The target is a YjgF-like protein from leotiomyceta.

Target sequence: MKAISPTRAPATIGPYVHAIVHKDLVFTTACIPLDPESMKLVPGDAETQLRRIFENLKIILGEAGTTLDRIIKQNVYLTDFEGQFEAFNKVSREYLGEHKPARATMRVLGLPKGAEMGVDVVVAMPE

Starting antibody Fv, numbered sequentially along each chain: VH: QVQLQQSGAELVRPGTSVKVSCKASGYLKDFPLTEWIKQRPGQGLEWIGVINTITGRTNYNEKFRVKATLTADKSSSTAYMQLSSLTSDDSAVYFCARNRFAYWGQGTLVTVSA VL: DIVMTQAAPSVPVTPGESVSISCRSSKSLGYGSRNAQLFWFLQRPGQSPQVLIYRVSNRASGVPDRFSGSGSGTAFTLRISRVEAEDVGVYYCMQSEQEPLTFGSGTRLEIK

Computed backbone of the complex, before any changes:
Amino acid sequence: MKAISPTRAPATIGPYVHAIVHKDLVFTTACIPLDPESMKLVPGDAETQLRRIFENLKIILGEAGTTLDRIIKQNVYLTDFEGQFEAFNKVSREYLGEHKPARATMRVLGLPKGAEMGVDVVVAMPE
Amino acid sequence: QVQLQQSGAELVRPGTSVKVSCKASGYLKDFPLTEWIKQRPGQGLEWIGVINTITGRTNYNEKFRVKATLTADKSSSTAYMQLSSLTSDDSAVYFCARNRFAYWGQGTLVTVSA
Amino acid sequence: DIVMTQAAPSVPVTPGESVSISCRSSKSLGYGSRNAQLFWFLQRPGQSPQVLIYRVSNRASGVPDRFSGSGSGTAFTLRISRVEAEDVGVYYCMQSEQEPLTFGSGTRLEIK
Repeated sequence: MKAISPTRAPATIGPYVHAIVHKDLVFTTACIPLDPESMKLVPGDAETQLRRIFENLKIILGEAGTTLDRIIKQNVYLTDFEGQFEAFNKVSREYLGEHKPARATMRVLGLPKGAEMGVDVVVAMPE
Repeated sequence: QVQLQQSGAELVRPGTSVKVSCKASGYLKDFPLTEWIKQRPGQGLEWIGVINTITGRTNYNEKFRVKATLTADKSSSTAYMQLSSLTSDDSAVYFCARNRFAYWGQGTLVTVSA
Repeated sequence: DIVMTQAAPSVPVTPGESVSISCRSSKSLGYGSRNAQLFWFLQRPGQSPQVLIYRVSNRASGVPDRFSGSGSGTAFTLRISRVEAEDVGVYYCMQSEQEPLTFGSGTRLEIK
């Protein structure tokens, strides 16, 4: 197994890594909308925060040698399901285009640093 | 005042080393990712690498992995680039940049002359 | 490495006219969307490069709306409408989708 620790991603805040590559699969941490340099949650509406999450995922996947269009599974964590679900669908379409991964979407009571949304993914390596 | 201030021009001999600095002021201290870029006279731009001045982590363009060493001083928000075993091919202007290339230093001219 | 190609080394223009500068990547950027990490820079004589456009089409702060970016996949364009004398310089595209970050060879905008 290979651990992924990108220079450009938000630093971890506990005993975990950004992703593990095992064989042809990549398993990521749950990304929250942290600015990778300030380590603060980005301000703004749900769509703005979700774009930050996807940009953080892009950084992690790029370091692992794969891309967003190879996502097999999304796990989506929302604190305000009814208010955030459509924003997630919109931003996910923006980043994934026609690619449609398997997905679990769930309401959670909380996320680290008071984040309102989080996403982790399982991704196929190229070839 | 918000800027990236680079150290002054260097005239150095082949086979020696040189160290260029890039100090961030103002809110740029909150953007510790510092990119280094080379530009030879009349030529284009080459990315050398990146350093996070808070964590010290680096990534290099493989072309420069042996030539350049990136370091940082967290307390002063200053990035450094050391170029080793200098040859005439290393004569260039070297830039630093922060905040996803929104801010660039003024450039440091390094001239390698016998 | 992703090679960024700017086929035209220079483009002459008459002030007030519009011009387009092309950039091609050796590999598709982004994931079939306009969110590719594709930048445009201007370097005026004797100055540091200045970002004009990020993520294909987003103007950087303070950049006039006569500058616009477009494209997807492997083909990208910077358009400058109503060219002014201050627009003279060398224009570079760059990708930050994948390390090493790579720049195009530059396109010099020349008056006349």

All structures and outcomes described here are predictions from a structural model, and none has been verified by measurement.

## Variant 1: heavy-chain position 33

Histidine in place of heavy-chain Leu33 is predicted to weaken binding. The leucine, in CDR-H1, lies against target Thr7, Arg8 and Glu37, and its backbone hydrogen-bonds to Glu37. The variant cannot be placed reliably, but a rigid, polar ring may fit this space less well. The starting sequence remains the working design.

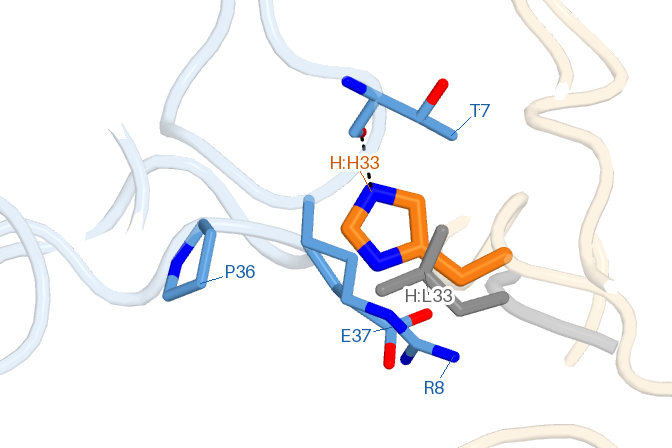
Histidine in place of heavy-chain Leu33 near target Thr7, Arg8 and Glu37, with the old side chain gray, the new one orange and target residues blue. Here and below, any dashes link polar atoms that lie close in one sampled model; the text goes by what most predictions agree on, which may be fewer bonds.

## Variant 2: light-chain positions 35 and 37

Histidine in place of light-chain Asn35, with asparagine in place of light-chain Gln37, is predicted to strengthen binding. The histidine keeps a hydrogen bond to target Glu94, gives up a backbone bond to Lys58, and rests against Arg51, Glu94 and Tyr95. Position 37 still bonds to target Glu55. The ring's broader contact with the helices may explain the gain, although neither change is tested alone. Both enter the working design.

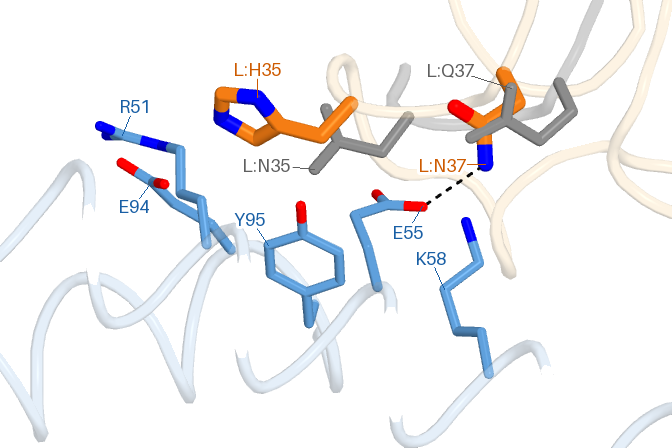
Histidine and asparagine at light-chain positions 35 and 37, with target Arg51, Glu55, Lys58, Glu94 and Tyr95.

## Variant 3: position 31 of each chain

Weaker binding is predicted for leucine in place of heavy-chain Phe31 and tryptophan in place of light-chain Tyr31. The phenylalanine contacts target Glu37, while the tyrosine covers target Thr67, Leu68 and Asp69 and bonds to the Leu68 backbone. Tryptophan is bulkier and lacks the hydroxyl, but with the variant's placement uncertain, neither change can be singled out. Both are dropped.

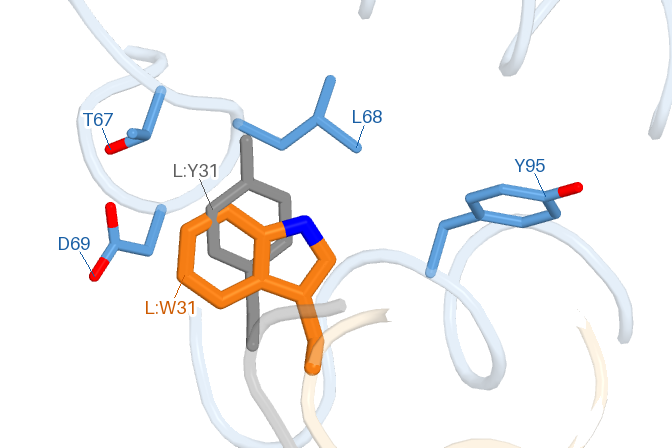
Tryptophan in place of light-chain Tyr31, with target Thr67, Leu68 and Asp69.

## Variant 4: heavy-chain positions 31, 33 and 35

Glycine in place of heavy-chain Phe31, tyrosine in place of Leu33 and valine in place of Glu35 are together predicted to weaken binding greatly. No dependable binding arrangement emerges. Valine cannot preserve the glutamate's salt bridge to target Arg8, and tyrosine may crowd the leucine's site. The working design stands.

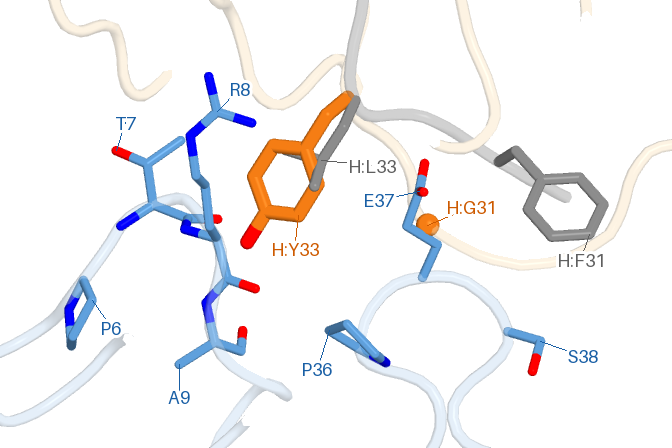
Tyrosine and glycine at heavy-chain positions 33 and 31, laid onto the earlier design's pose near target Thr7, Arg8 and Glu37.

## Variant 5: heavy-chain positions 33 and 35

With lysine in place of heavy-chain Leu33 and methionine in place of Glu35, predicted binding is much weaker. The variant's contacts are uncertain, but it removes a negative partner of target Arg8 and puts a positive charge nearby, which is plausibly unfavorable. Neither change is kept.

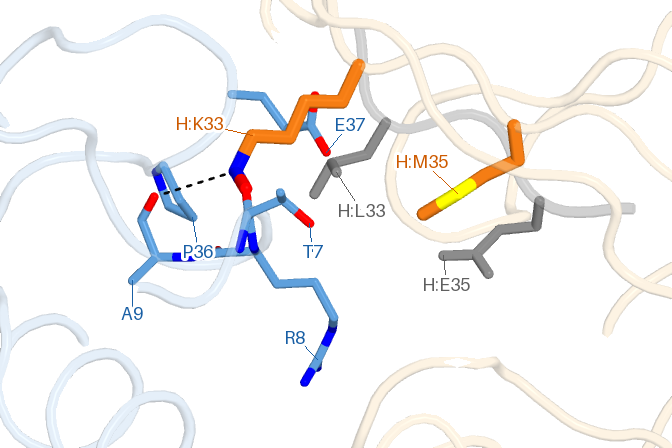
Lysine and methionine at heavy-chain positions 33 and 35, with target Thr7, Arg8 and Glu37.

## Variant 6: heavy-chain position 33

Glutamine in place of heavy-chain Leu33 is predicted to weaken binding sharply, and is rejected. The model again finds no trustworthy placement. Since this neutral replacement is costly on its own, the site probably favors leucine's branched, nonpolar shape against target Thr7 and the carbon stems of Arg8 and Glu37.

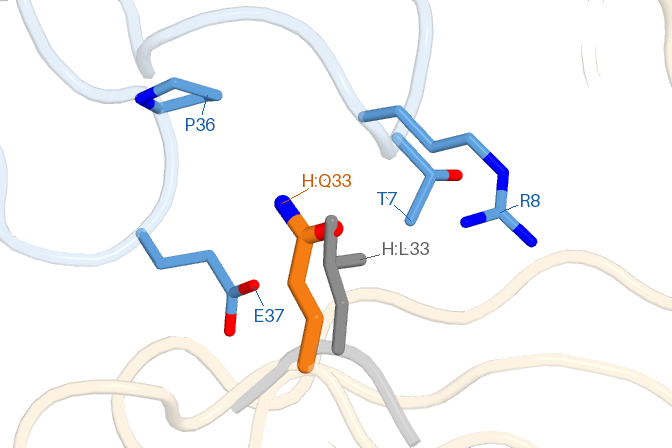
Glutamine in place of heavy-chain Leu33, with target Thr7, Arg8 and Glu37.

## Variant 7: heavy-chain position 31

Glycine in place of heavy-chain Phe31 is predicted to strengthen binding. Direct contact with target Glu37 nearly vanishes, and heavy-chain Leu33 loses its backbone bond to that residue. However, heavy-chain Pro32 now reaches target Pro36, and heavy-chain Asn52 bonds to the backbone of target Thr7. Removing the ring may let the loops settle more closely. The glycine is carried forward, and its result suggests that the loss in variant 4 arose at positions 33 or 35.

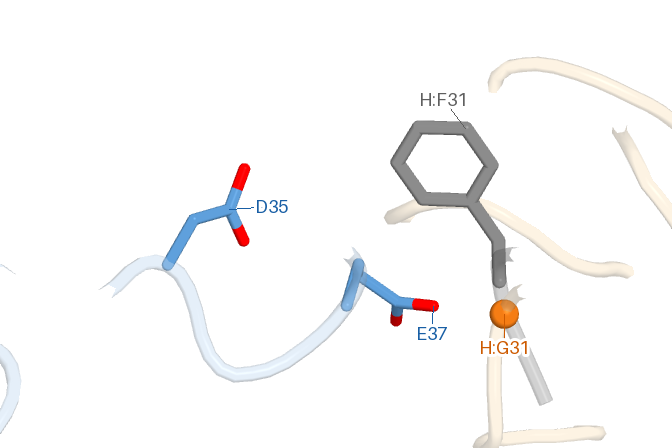
Glycine in place of heavy-chain Phe31, with target Asp35 and Glu37.

## Variant 8: heavy-chain positions 31 and 100

Methionine in place of heavy-chain Gly31 and lysine in place of Arg100 are predicted to weaken binding. Lysine keeps the arginine's salt bridge to target Asp35, and methionine restores contact with target Glu37, but heavy-chain Pro32 loses target Pro36. Renewed bulk at position 31 may undo the closer fit, though the lysine could also contribute. The pair is discarded.

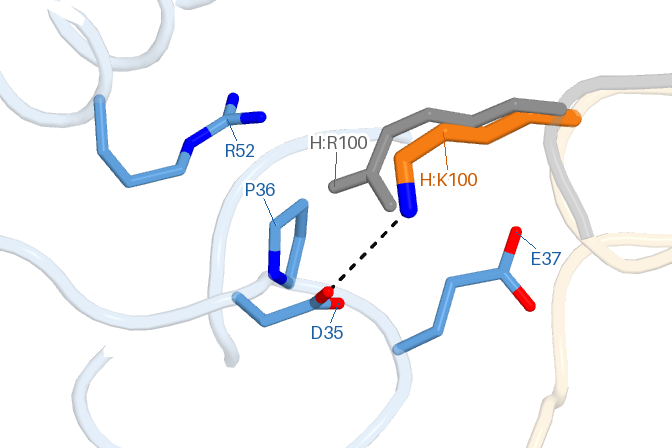
Lysine in place of heavy-chain Arg100, with target Asp35, Glu37 and Arg52.

## Variant 9: heavy-chain 32, light-chain 31 and 99

This variant has isoleucine in place of heavy-chain Pro32, phenylalanine in place of light-chain Tyr31 and asparagine in place of light-chain Glu99, and its predicted binding is weaker. Isoleucine adds a backbone bond to target Glu37 but leaves Pro36. Phenylalanine cannot make the hydroxyl's bond to the target Leu68 backbone. Asparagine turns a like-charge encounter with target Glu63 into a hydrogen bond, but forfeits a salt bridge to Arg8. The losses apparently outweigh the gains, and the working design is unchanged.

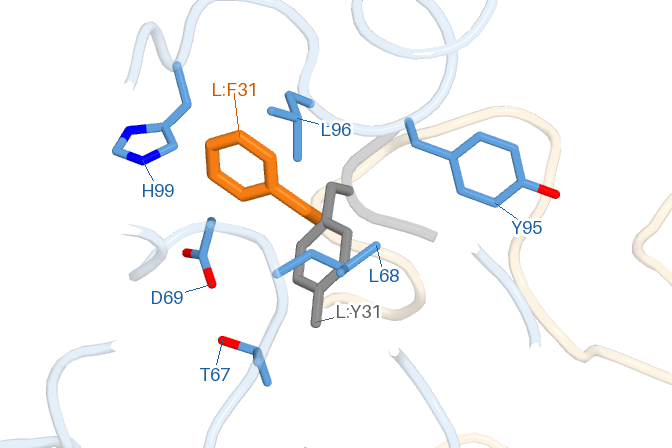
Phenylalanine in place of light-chain Tyr31, with target Thr67, Leu68 and Asp69.

## Variant 10: heavy-chain 57, light-chain 37 and 99

Lysine in place of heavy-chain Arg57, threonine in place of light-chain Asn37 and leucine in place of light-chain Glu99 are predicted to weaken binding severely. The original residues respectively lie along target Ser5 and Thr7, bond to Glu55 and pair with Arg8. Leucine cannot form that salt bridge, but without a credible model of the complex the cause stays unresolved. None is retained.

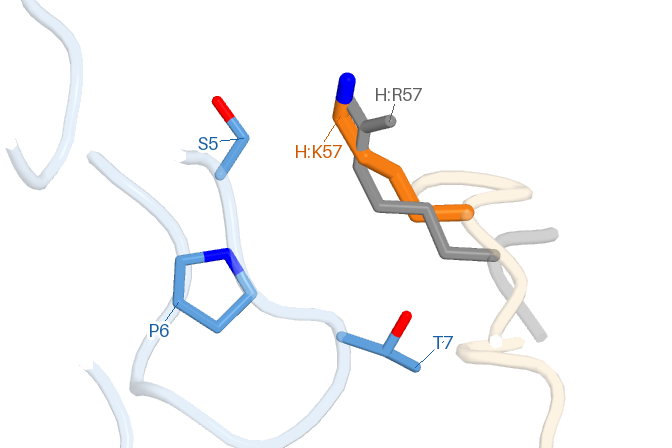
Lysine in place of heavy-chain Arg57, with target Ser5, Pro6 and Thr7.

## Variant 11: heavy-chain positions 33 and 100

A large loss of binding is predicted for glutamine in place of both heavy-chain Leu33 and Arg100. Placement is unreliable, and glutamine cannot sustain the salt bridge to target Asp35. The change at position 33 is already costly alone, so this rejected variant says little about position 100.

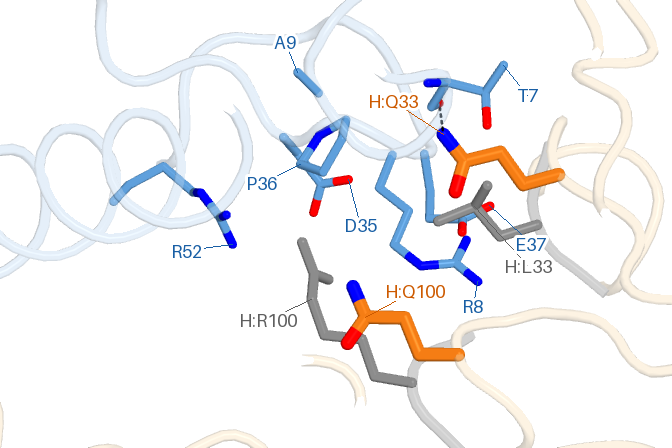
Glutamines at heavy-chain positions 33 and 100, with target Arg8, Asp35, Glu37 and Arg52.

## Variant 12: heavy-chain positions 32, 54 and 100

Glycine in place of heavy-chain Pro32, with tyrosine in place of both Ile54 and Arg100, is predicted to strengthen binding greatly. Where isoleucine had no consistent contact, Tyr54 bonds to the backbone of target Glu37 and Ser38 and leans on Glu37 and Met39. Tyr100 lies against target Asp35 and Glu37 and hydrogen-bonds to Asp35 and Arg52, whose positive charge the arginine had faced.

Gly32 only grazes the target but may give the loop freedom to adjust. Heavy-chain Arg98 gains a salt bridge to target Glu37, and heavy-chain Leu33 recovers its backbone bond there while losing target Thr7. The tyrosines appear to enclose this target loop, although the credit cannot be divided. All three changes join the working design.

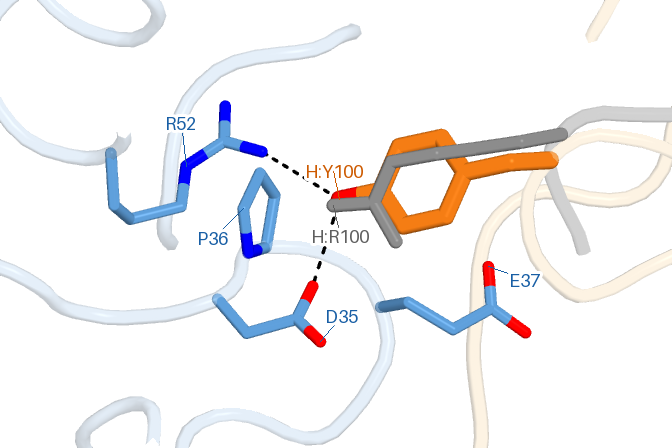
Tyrosine in place of heavy-chain Arg100, with target Asp35, Glu37 and Arg52.

## Variant 13: heavy-chain position 31

Lysine in place of heavy-chain Gly31 is predicted to weaken binding markedly. It contacts target Glu37 without forming a salt bridge. Heavy-chain Gly32 gains backbone bonds to Glu37, but heavy-chain Arg98 and Asn99 lose their bonds to it, and Asn59 loses its bond to target Thr7. The long side chain seems to disturb a better arrangement, so glycine stays.

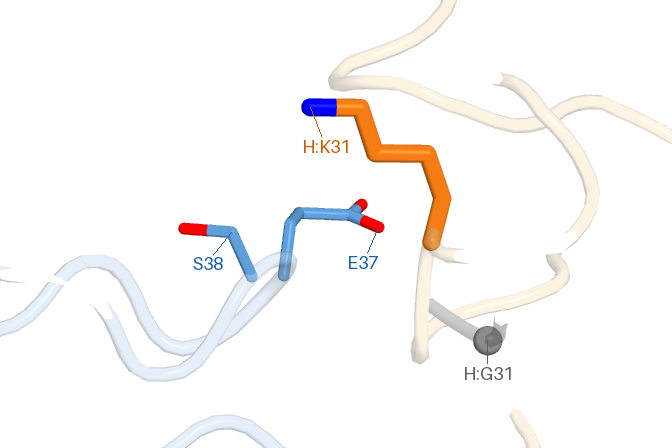
Lysine in place of heavy-chain Gly31 near target Glu37 and Ser38, with the old binder laid onto the new pose.

## Variant 14: heavy-chain positions 31 and 53

Combining lysine in place of heavy-chain Gly31 with arginine in place of Thr53 gives much weaker predicted binding than the working design. Position 53 has no lasting target contact before or after. The lysine again meets target Glu37, while heavy-chain Tyr54 loses part of its hold on target Glu37 and Ser38. The lysine alone could account for the loss, and neither change is kept.

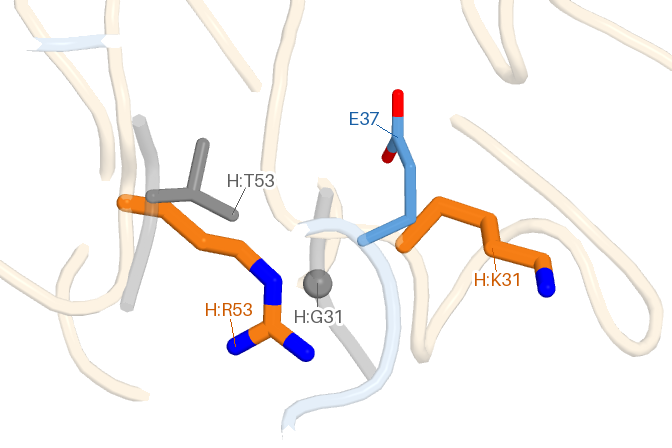
Lysine and arginine at heavy-chain positions 31 and 53, with target Glu37 and the old binder laid onto the new pose.

## Variant 15: heavy-chain 55, light-chain 98

Asparagine in place of heavy-chain Thr55 and leucine in place of light-chain Gln98 leave predicted binding about the same. Contact with target Ala11 fades at position 55, and position 98 engages the target in neither form. A hydrogen bond to target Thr7 passes from heavy-chain Asn59 to the Thr58 backbone, and such exchanges may cancel. The working design is retained.

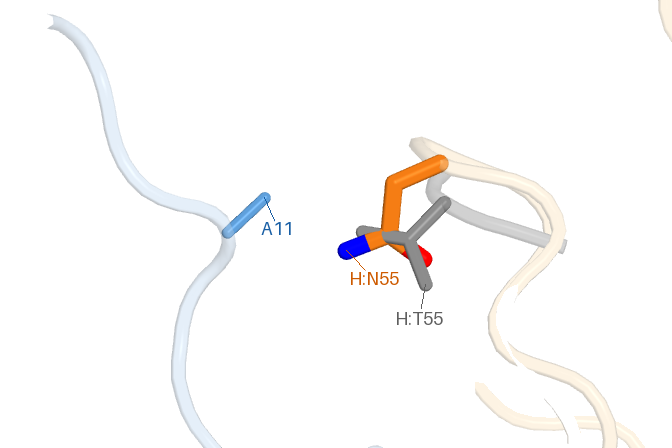
Asparagine in place of heavy-chain Thr55, with target Ala11.

## Variant 16: heavy-chain position 55

On its own, asparagine in place of heavy-chain Thr55 makes no appreciable difference to predicted binding. It only brushes target Ala11, while the heavy-chain Thr58 backbone gains a bond to target Thr7. The Ala11 contact therefore seems minor, and the change is not adopted.

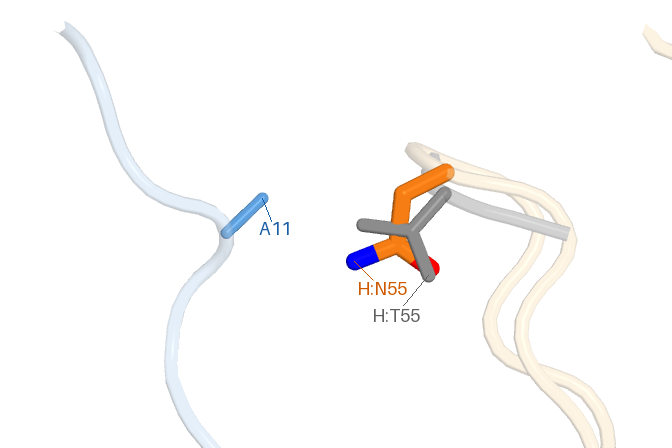
Asparagine in place of heavy-chain Thr55, shown with target Ala11.

## The resulting design

Variant 12 is the best overall, with a confidently modelled interface and much stronger predicted binding than the start. It carries heavy-chain Gly31, Gly32, Tyr54 and Tyr100, and light-chain His35 and Asn37.

Final sequence: VH: QVQLQQSGAELVRPGTSVKVSCKASGYLKDGGLTEWIKQRPGQGLEWIGVINTYTGRTNYNEKFRVKATLTADKSSSTAYMQLSSLTSDDSAVYFCARNYFAYWGQGTLVTVSA VL: DIVMTQAAPSVPVTPGESVSISCRSSKSLGYGSRHANLFWFLQRPGQSPQVLIYRVSNRASGVPDRFSGSGSGTAFTLRISRVEAEDVGVYYCMQSEQEPLTFGSGTRLEIK

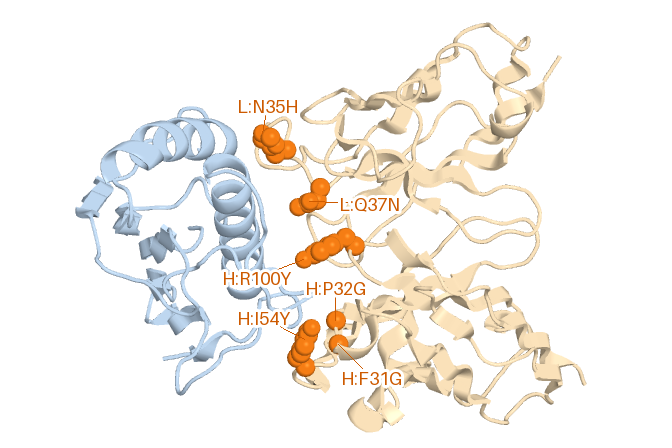
The final complex, with the target pale blue, the binder pale orange and side chains that differ from the start as orange spheres.

Around the target loop from Asp35 to Met39, the predictions favor side chains that both cover surface and form hydrogen bonds. Heavy-chain Tyr54 and Tyr100, introduced together with Gly32, fill this role, while heavy-chain Arg98 pairs with target Glu37. At heavy-chain position 31, glycine is preferred to phenylalanine or lysine, even though both make more direct contact.

At target Arg8, the predictions favor nonpolar contact from heavy-chain Leu33 and Val50, with negative charge from heavy-chain Glu35 and light-chain Glu99. Heavy-chain Asn52, Arg57 and Asn59 hold the adjacent Thr7. On the target's helices, light-chain His35 provides a polar ring at Glu94 and Tyr95, Asn37 a hydrogen bond to Glu55, and Glu97 a countercharge to Lys58, with Tyr31 covering nearby Thr67 and Leu68.

The predictions argue most clearly against polar replacements for heavy-chain Leu33 and bulk at heavy-chain position 31. Removing either glutamate beside target Arg8, or replacing light-chain Tyr31, also looks unfavorable, although those changes appear only in combination with others.